The binder covers a helix and its neighbouring loops on a bacterial CMP-N,N'-diacetyllegionaminic acid synthase, a surface that mixes small polar side chains with hydrophobic patches.

Target sequence: MPGKVNAFIFARGGSKGLPRKNILPIAGHPLVAHSIKIAQQISCIKDIFVSTDCSEIGTIAQSYGAKVIWRPEELADDDAPEWLAWQHAIKNVYENYGEFDIFVSLPPTSPCRIVDDVLDCIKELENCNDMVFAITESKRNPWFNMVKYEGSKVKLINSSQSITRRQDAPKCFDITTVAYAAKCSYIVQSNSIWDGSVGVTQVPEERAIDIDSEFDFKIAKFLIESRSFDNLLTL

Starting 78-residue minibinder: MNKLPELYPIFNPEQFEAFFDAMYYDDDDEEFKEKLKELFKEVGKDASEEEVDEYVKIAREILKEQEKNGFKIKKKRR

Predicted complex (target, then binder):
Amino acid sequence: MPGKVNAFIFARGGSKGLPRKNILPIAGHPLVAHSIKIAQQISCIKDIFVSTDCSEIGTIAQSYGAKVIWRPEELADDDAPEWLAWQHAIKNVYENYGEFDIFVSLPPTSPCRIVDDVLDCIKELENCNDMVFAITESKRNPWFNMVKYEGSKVKLINSSQSITRRQDAPKCFDITTVAYAAKCSYIVQSNSIWDGSVGVTQVPEERAIDIDSEFDFKIAKFLIESRSFDNLLTL
Amino acid sequence: MNKLPELYPIFNPEQFEAFFDAMYYDDDDEEFKEKLKELFKEVGKDASEEEVDEYVKIAREILKEQEKNGFKIKKKRR
Repeated sequence: MPGKVNAFIFARGGSKGLPRKNILPIAGHPLVAHSIKIAQQISCIKDIFVSTDCSEIGTIAQSYGAKVIWRPEELADDDAPEWLAWQHAIKNVYENYGEFDIFVSLPPTSPCRIVDDVLDCIKELENCNDMVFAITESKRNPWFNMVKYEGSKVKLINSSQSITRRQDAPKCFDITTVAYAAKCSYIVQSNSIWDGSVGVTQVPEERAIDIDSEFDFKIAKFLIESRSFDNLLTL
Repeated sequence: MNKLPELYPIFNPEQFEAFFDAMYYDDDDEEFKEKLKELFKEVGKDASEEEVDEYVKIAREILKEQEKNGFKIKKKRR
């Protein structure tokens, strides 16, 4: 049931953990451009849109062949719900470019994704899902080694008398920013990801890095550049 | 295909910011052109006058499209 597919990249000018991270060069391209370049390799994606409040990000997007959606100030705030930015983007495209069926989001913070990671999310929508995102096996566990403060003291997030070792705890997964795929009608009509049928795809840890800090950026840079070196060695 | 991405790998982050500052703040194409020539000299890129003019033209076309779509151009920093 694949319909018309558009890709979306939500990239603010501001960032708490790493100032101006979306325009920082990584492996010869601005961070945000890596999402555009992956989307360009996917033939079923018709158009690529960048939603931003930042003119520099807009220029980068346009220079790589993406279309720009101006994000209203109220949707560019640190506290603005991303779901509302998704709905705004879909409605903007409907008004200015025409209706489409499948929304794909490719956050700039996951530059290590590959084409197949995105294709797997789109394909999984066909299994009666409204929304699909990529997950990766978690190294943390709320029953074993994740704690919260309660005043000056700490407690496990989830307590259980029967769980004293990692192998006793339920297997956990992280939601990643590698890719999101959803029916446009679902996003427009619902209030959250969890209002409908959610599917998942799995990705390995090295493709699931999410850039929030300078440390994360260094790891992502290393992983991407190592990939290019490995390709030369296998030629 | 547009030529601007050819410049992104050769600029360090400070040069990259200077390029955008000139693009958005220098209303005069000759001022922007001169700044771009300075950046090219810093990185050792040989570029003809025609090549520099083409980069300036592309950058100005992008700005016009942004303004046409309601995208606000930043005020010059003081």

The site runs along target S55 to Y64, flanked by target P30 and W70. Every structure and binding effect here comes from computation rather than measurement. Each mutant is compared with the reference, the best design so far, and residues are the binder's unless marked as the target's.

## Mutant 1: Y24F/E65S

Y24F/E65S is predicted to improve binding. F24, in helix 2, gives up a hydrogen bond to target T59 but still rests against target S55 and E56. In helix 4, S65 hydrogen-bonds to target Q62, which E65 only grazed. Either substitution could be responsible, and both carry forward.

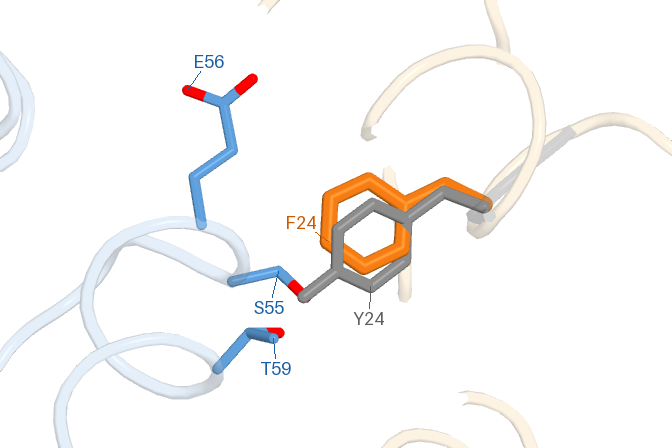
Y24F beside target S55, E56 and T59, with the old side chain gray, the new one orange and target residues blue. Each close-up shows one of several predicted models, with close polar atoms joined by dashes; only those that persist from model to model count as bonds in the text.

## Mutant 2: Y8E/N69H/F71M

Engineered into the reference, Y8E/N69H/F71M greatly loosens predicted binding and is dropped. No reliable pose emerges. Y8 had covered target P30, I60, S63 and Y64, F71 had met target D53, S55 and W70, and N69 was peripheral. Removing both rings plausibly sacrifices too much packing.

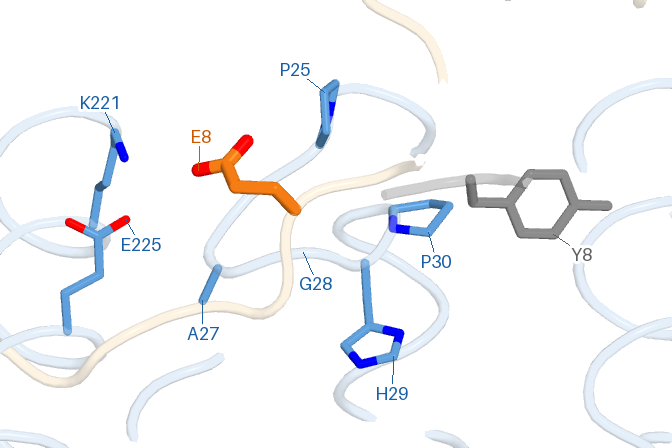
Y8E laid onto the reference pose, near target G28, H29 and P30.

## Mutant 3: F16Y/E17D/S65E

With F16Y/E17D/S65E, modelled target engagement is comparable to the reference, which stays. Y16 hydrogen-bonds to the backbone of target I23, and D17 forms a salt bridge with target R20. However, D17 also approaches the negatively charged target E56, and position 65 loses its bond to target Q62, so the effects may cancel.

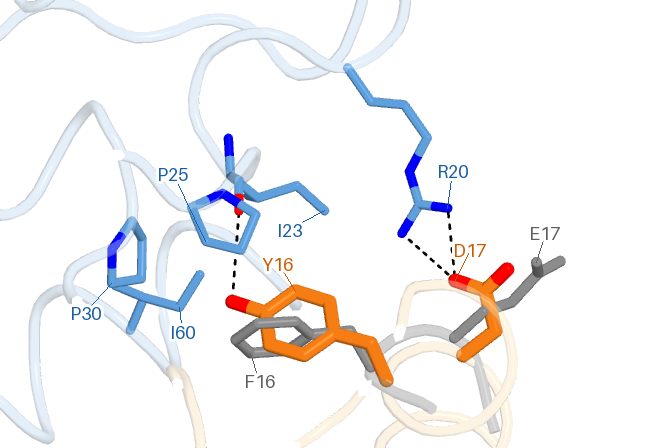
F16Y/E17D with target R20, I23, P25 and P30.

## Mutant 4: N2T/Y8F

Predicted binding strength for N2T/Y8F is lower than for the reference, so the pair is set aside. T2 adds hydrogen bonds to the backbone of target S63. F8 keeps target P30 and Y64 but loses target I60 and S63, including the hydroxyl's hydrogen bond. In this background, the losses may outweigh the gains.

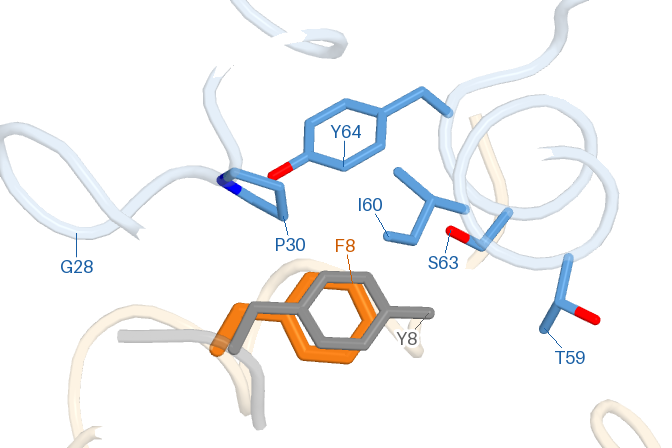
Y8F among target P30, I60, S63 and Y64.

## Mutant 5: P5A/E17D

P5A/E17D makes essentially no difference to computed binding and is not kept. D17 again pairs with target R20, and N2 gains a backbone hydrogen bond to target S63. Perhaps offsetting this, positions 4 and 5 leave that serine, and Q66 loses its bond to target S55.

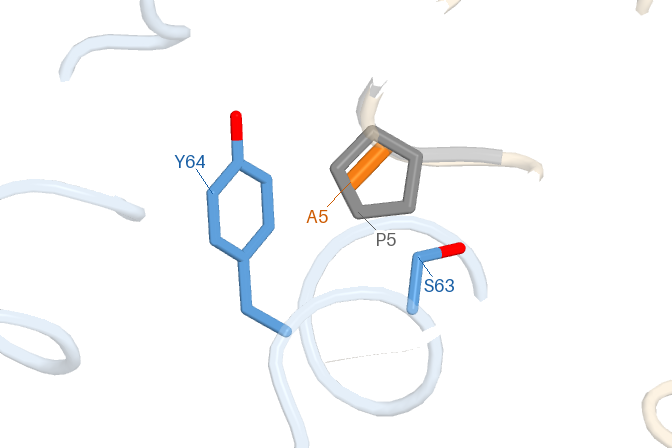
P5A next to target S63 and Y64.

## Mutant 6: M1L/P9T/M23N

Introducing M1L/P9T/M23N sharply weakens predicted binding, and the reference stands. The mutant cannot be placed with confidence. M1 had no lasting contact, whereas P9 lay against target G28 and M23 against target T59. Polar replacements may spoil those nonpolar contacts.

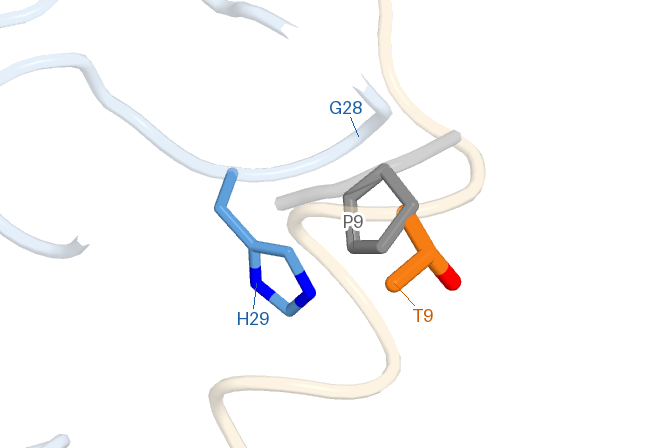
P9T by target G28 and H29.

## Mutant 7: Y8D/F20H/F71H

Y8D/F20H/F71H leaves modelled engagement far below the reference, without a trustworthy pose, and is discarded. F20 had spanned target E56, T59 and I60, between the patches covered by Y8 and F71. Making all three more polar likely undermines packing along the site.

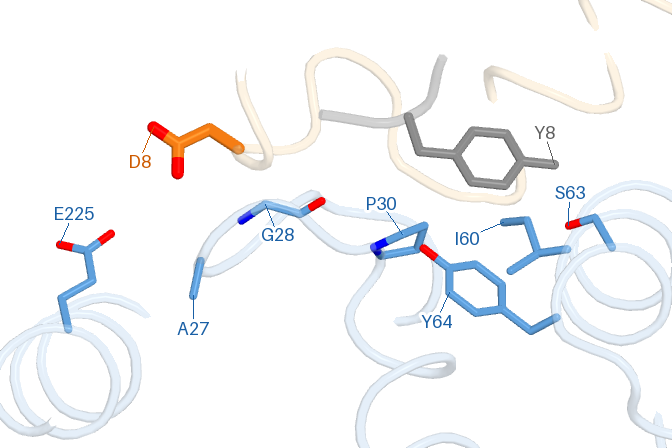
Y8D laid onto the reference pose, with target P30, I60, S63 and Y64.

## Mutant 8: P13L/F16Y

Binding for P13L/F16Y is predicted to be weaker, so the reference is unchanged. Unlike proline, L13 settles against target R20, I23 and L24, while E17 gains a salt bridge to target R20. Y16 only brushes target I23 and P30. These contacts do not explain the decline.

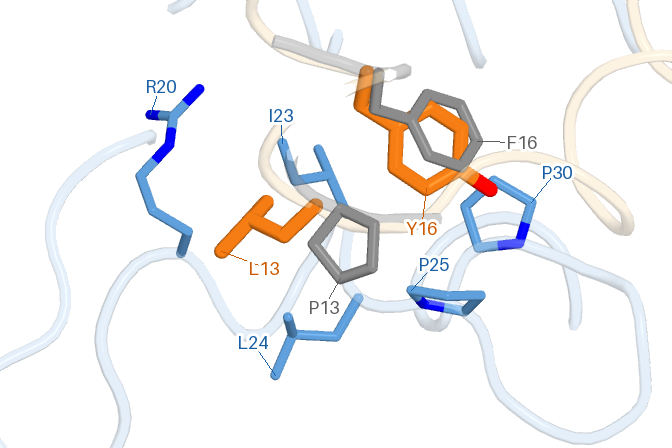
P13L/F16Y facing target R20, I23, L24 and P30.

## Mutant 9: Y8V/I62V/Q66Y/I73G

Y8V/I62V/Q66Y/I73G is expected to impair binding severely and is rejected. Its pose is uncertain. Q66 had hydrogen-bonded to target S55, T59 and Q62, an arrangement tyrosine is unlikely to reproduce. The other substitutions shrink side chains, including Y8 and I62, which both touched target S63.

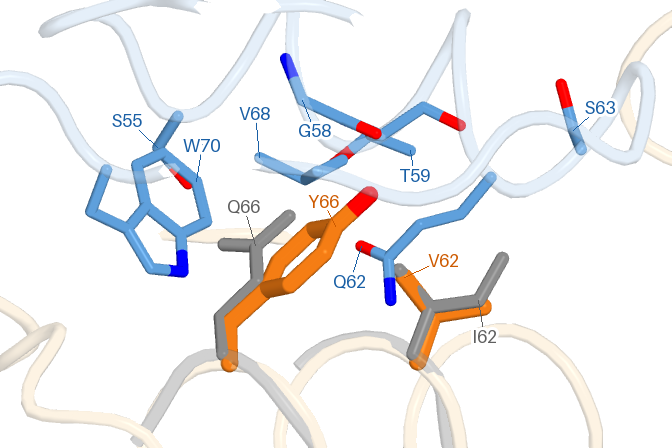
I62V/Q66Y laid onto the reference pose, near target S55, T59, Q62 and W70.

## Mutant 10: P5A/P13L/E17D/S65E

Built into the reference, P5A/P13L/E17D/S65E tightens predicted binding, and all four carry forward. L13 reaches target L24 and D17 pairs with target R20, while A5 and E65 preserve their predecessors' contacts. Target S63 gains a backbone bond with N2 but loses L4. Since P5A/E17D was neutral and P13L appeared in a losing pair, the benefit seems to depend on the combination.

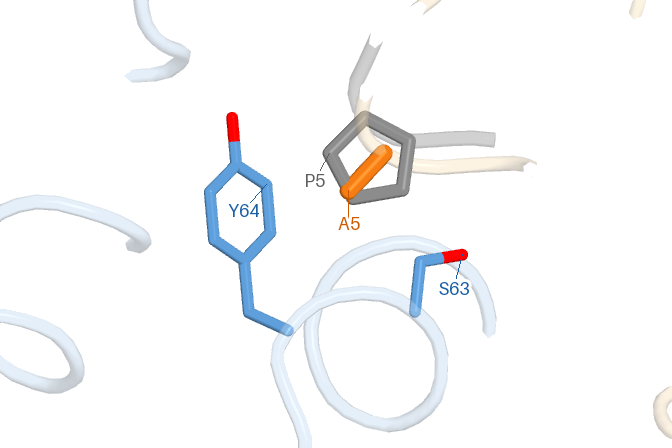
P5A alongside target S63 and Y64.

## Mutant 11: Y8I/L13P/F24L

The computed effect of Y8I/L13P/F24L is a large drop in engagement, so it is not kept. I8 retains only target I60, P13 merely skims target R20 and L24, and L24 of the binder makes no lasting contact. F20 also loses target T59 and I60, suggesting that the smaller side chains unsettle the wider interface.

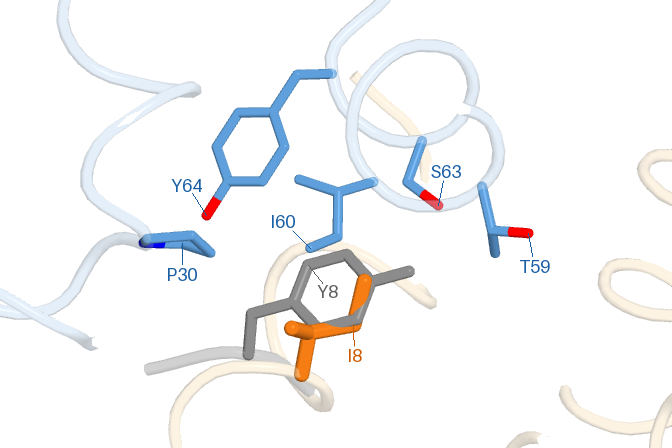
Y8I with target P30, I60, S63 and Y64.

## Mutant 12: M1E/Q66R/F71L

Modelled binding for M1E/Q66R/F71L is weaker than for the reference, which stays. E1 adds a salt bridge to target K37. R66 keeps bonds to target T59 and Q62 but not to the backbone of target S55. L71 holds target W70 while losing target D53, C54 and S55. The thinner contact around that serine may be the cost.

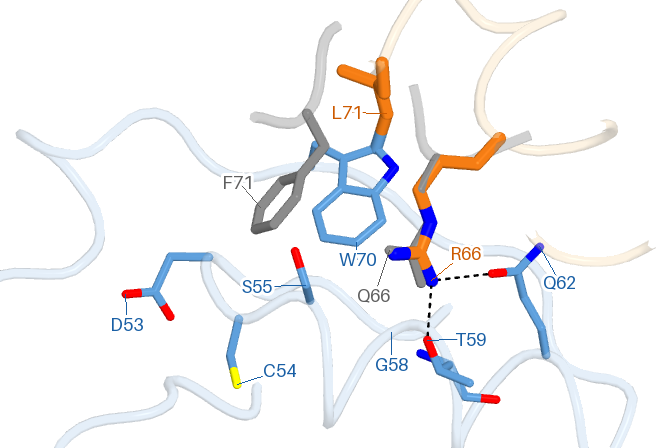
Q66R/F71L near target S55, T59, Q62 and W70.

## Mutant 13: N2T/Y8F/F16Y

N2T/Y8F/F16Y is predicted to improve binding and becomes the reference. T2 adds a hydrogen bond to the backbone of target S63, F8 keeps target P30 and I60 while losing target S63 and Y64, and Y16 extends from target P25 to P30. N2T/Y8F lost in mutant 4, so Y16, the substitutions from mutant 10, or both apparently shift the balance.

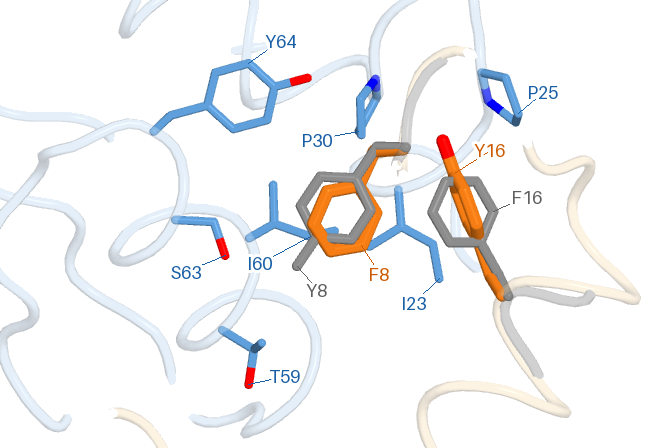
Y8F/F16Y around target P25, P30, I60 and S63.

## Mutant 14: A5E/P9E/D17E/F71Y

Adding A5E/P9E/D17E/F71Y greatly loosens computed binding, and the mutant is dropped. Position 5 loses target S63, position 9 moves from target G28 to H29, and position 71 loses target V68. E17 keeps the salt bridge. These modest shifts hardly explain so large a fall, though placing two carboxylates at packing positions may carry a desolvation cost.

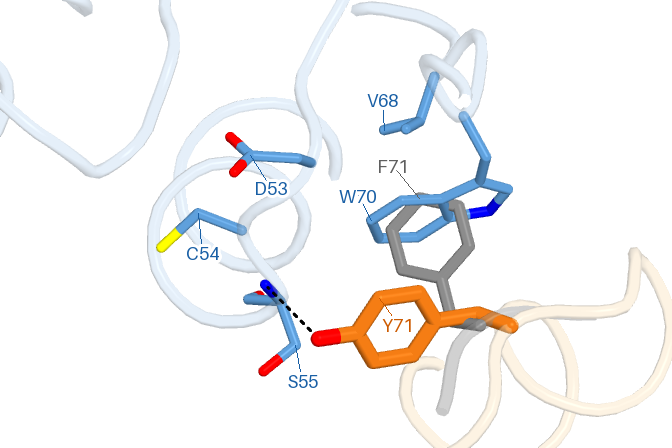
F71Y beside target S55, V68 and W70.

## Mutant 15: M23A/I73L

With M23A/I73L, predicted engagement is reduced, and the reference stands. A23 no longer reaches target T59, L73 grazes target S55 as isoleucine did, and Q66 gains a bond to that serine. Lost methionine packing is the likelier cause, although it is not isolated.

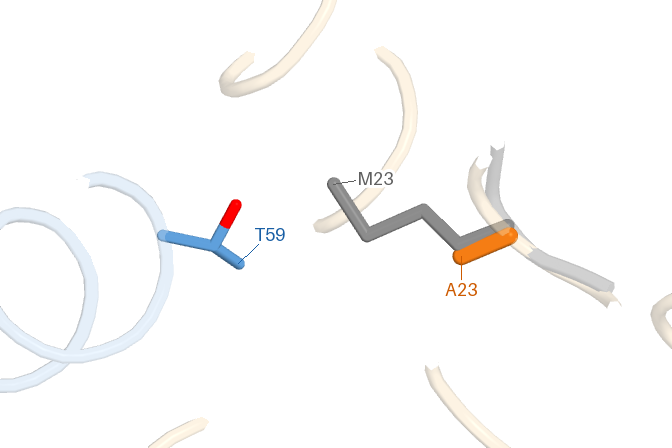
M23A opposite target T59.

## Mutant 16: Q15H/D26T/L39I

Predicted binding strength for Q15H/D26T/L39I is higher than for the reference, and all three are kept. None of these positions contacts the target steadily before or after, so the contacts offer no explanation.

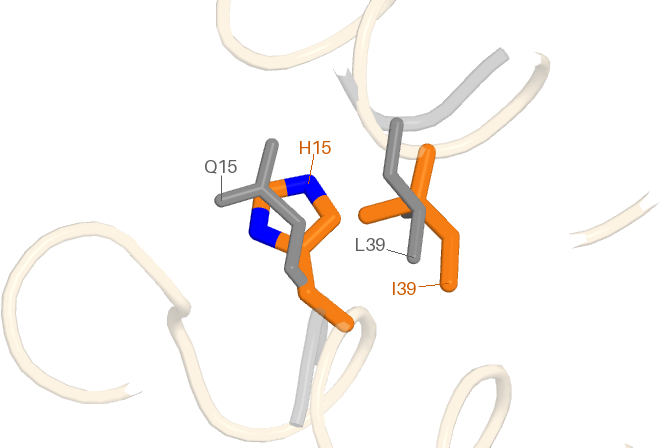
Q15H/L39I, with no target residue close enough to draw.

## The overall best design

Mutant 16 is the best overall, with predicted binding far better than the start. It carries N2T/P5A/Y8F/P13L/Q15H/F16Y/E17D/Y24F/D26T/L39I.

Final sequence: MTKLAELFPIFNLEHYDAFFDAMFYTDDDEEFKEKLKEIFKEVGKDASEEEVDEYVKIAREILKEQEKNGFKIKKKRR

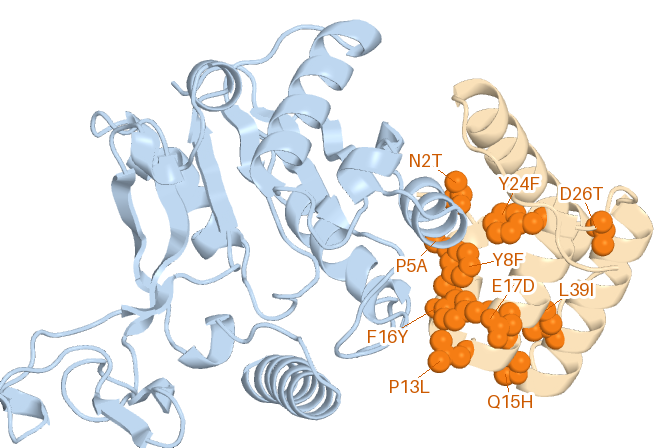
The final complex, with the target pale blue, the binder pale orange and side chains that differ from the start as orange spheres.

Every mutant combines substitutions, so preferences at single positions are inferences. The predictions favor a chain of aromatic contacts: phenylalanine or tyrosine at position 8 over target P30 and I60, F20 across target E56, T59 and I60, F24 by target S55 and E56, and F71 against target S55 and W70. M23 and I62 add nonpolar packing around target T59.

Around that core, they favor Q66 hydrogen-bonding to target S55, T59 and Q62, with serine or glutamate at position 65 also reaching target Q62. T2 against target S63, and L13, Y16 and D17 along target R20 to P25, appear useful only in certain combinations.

The predictions argue against charged or aliphatic residues at position 8, polar replacements for P9, shortening M23, and replacing F20, Q66 or F71, since every mutant containing such a change fares worse.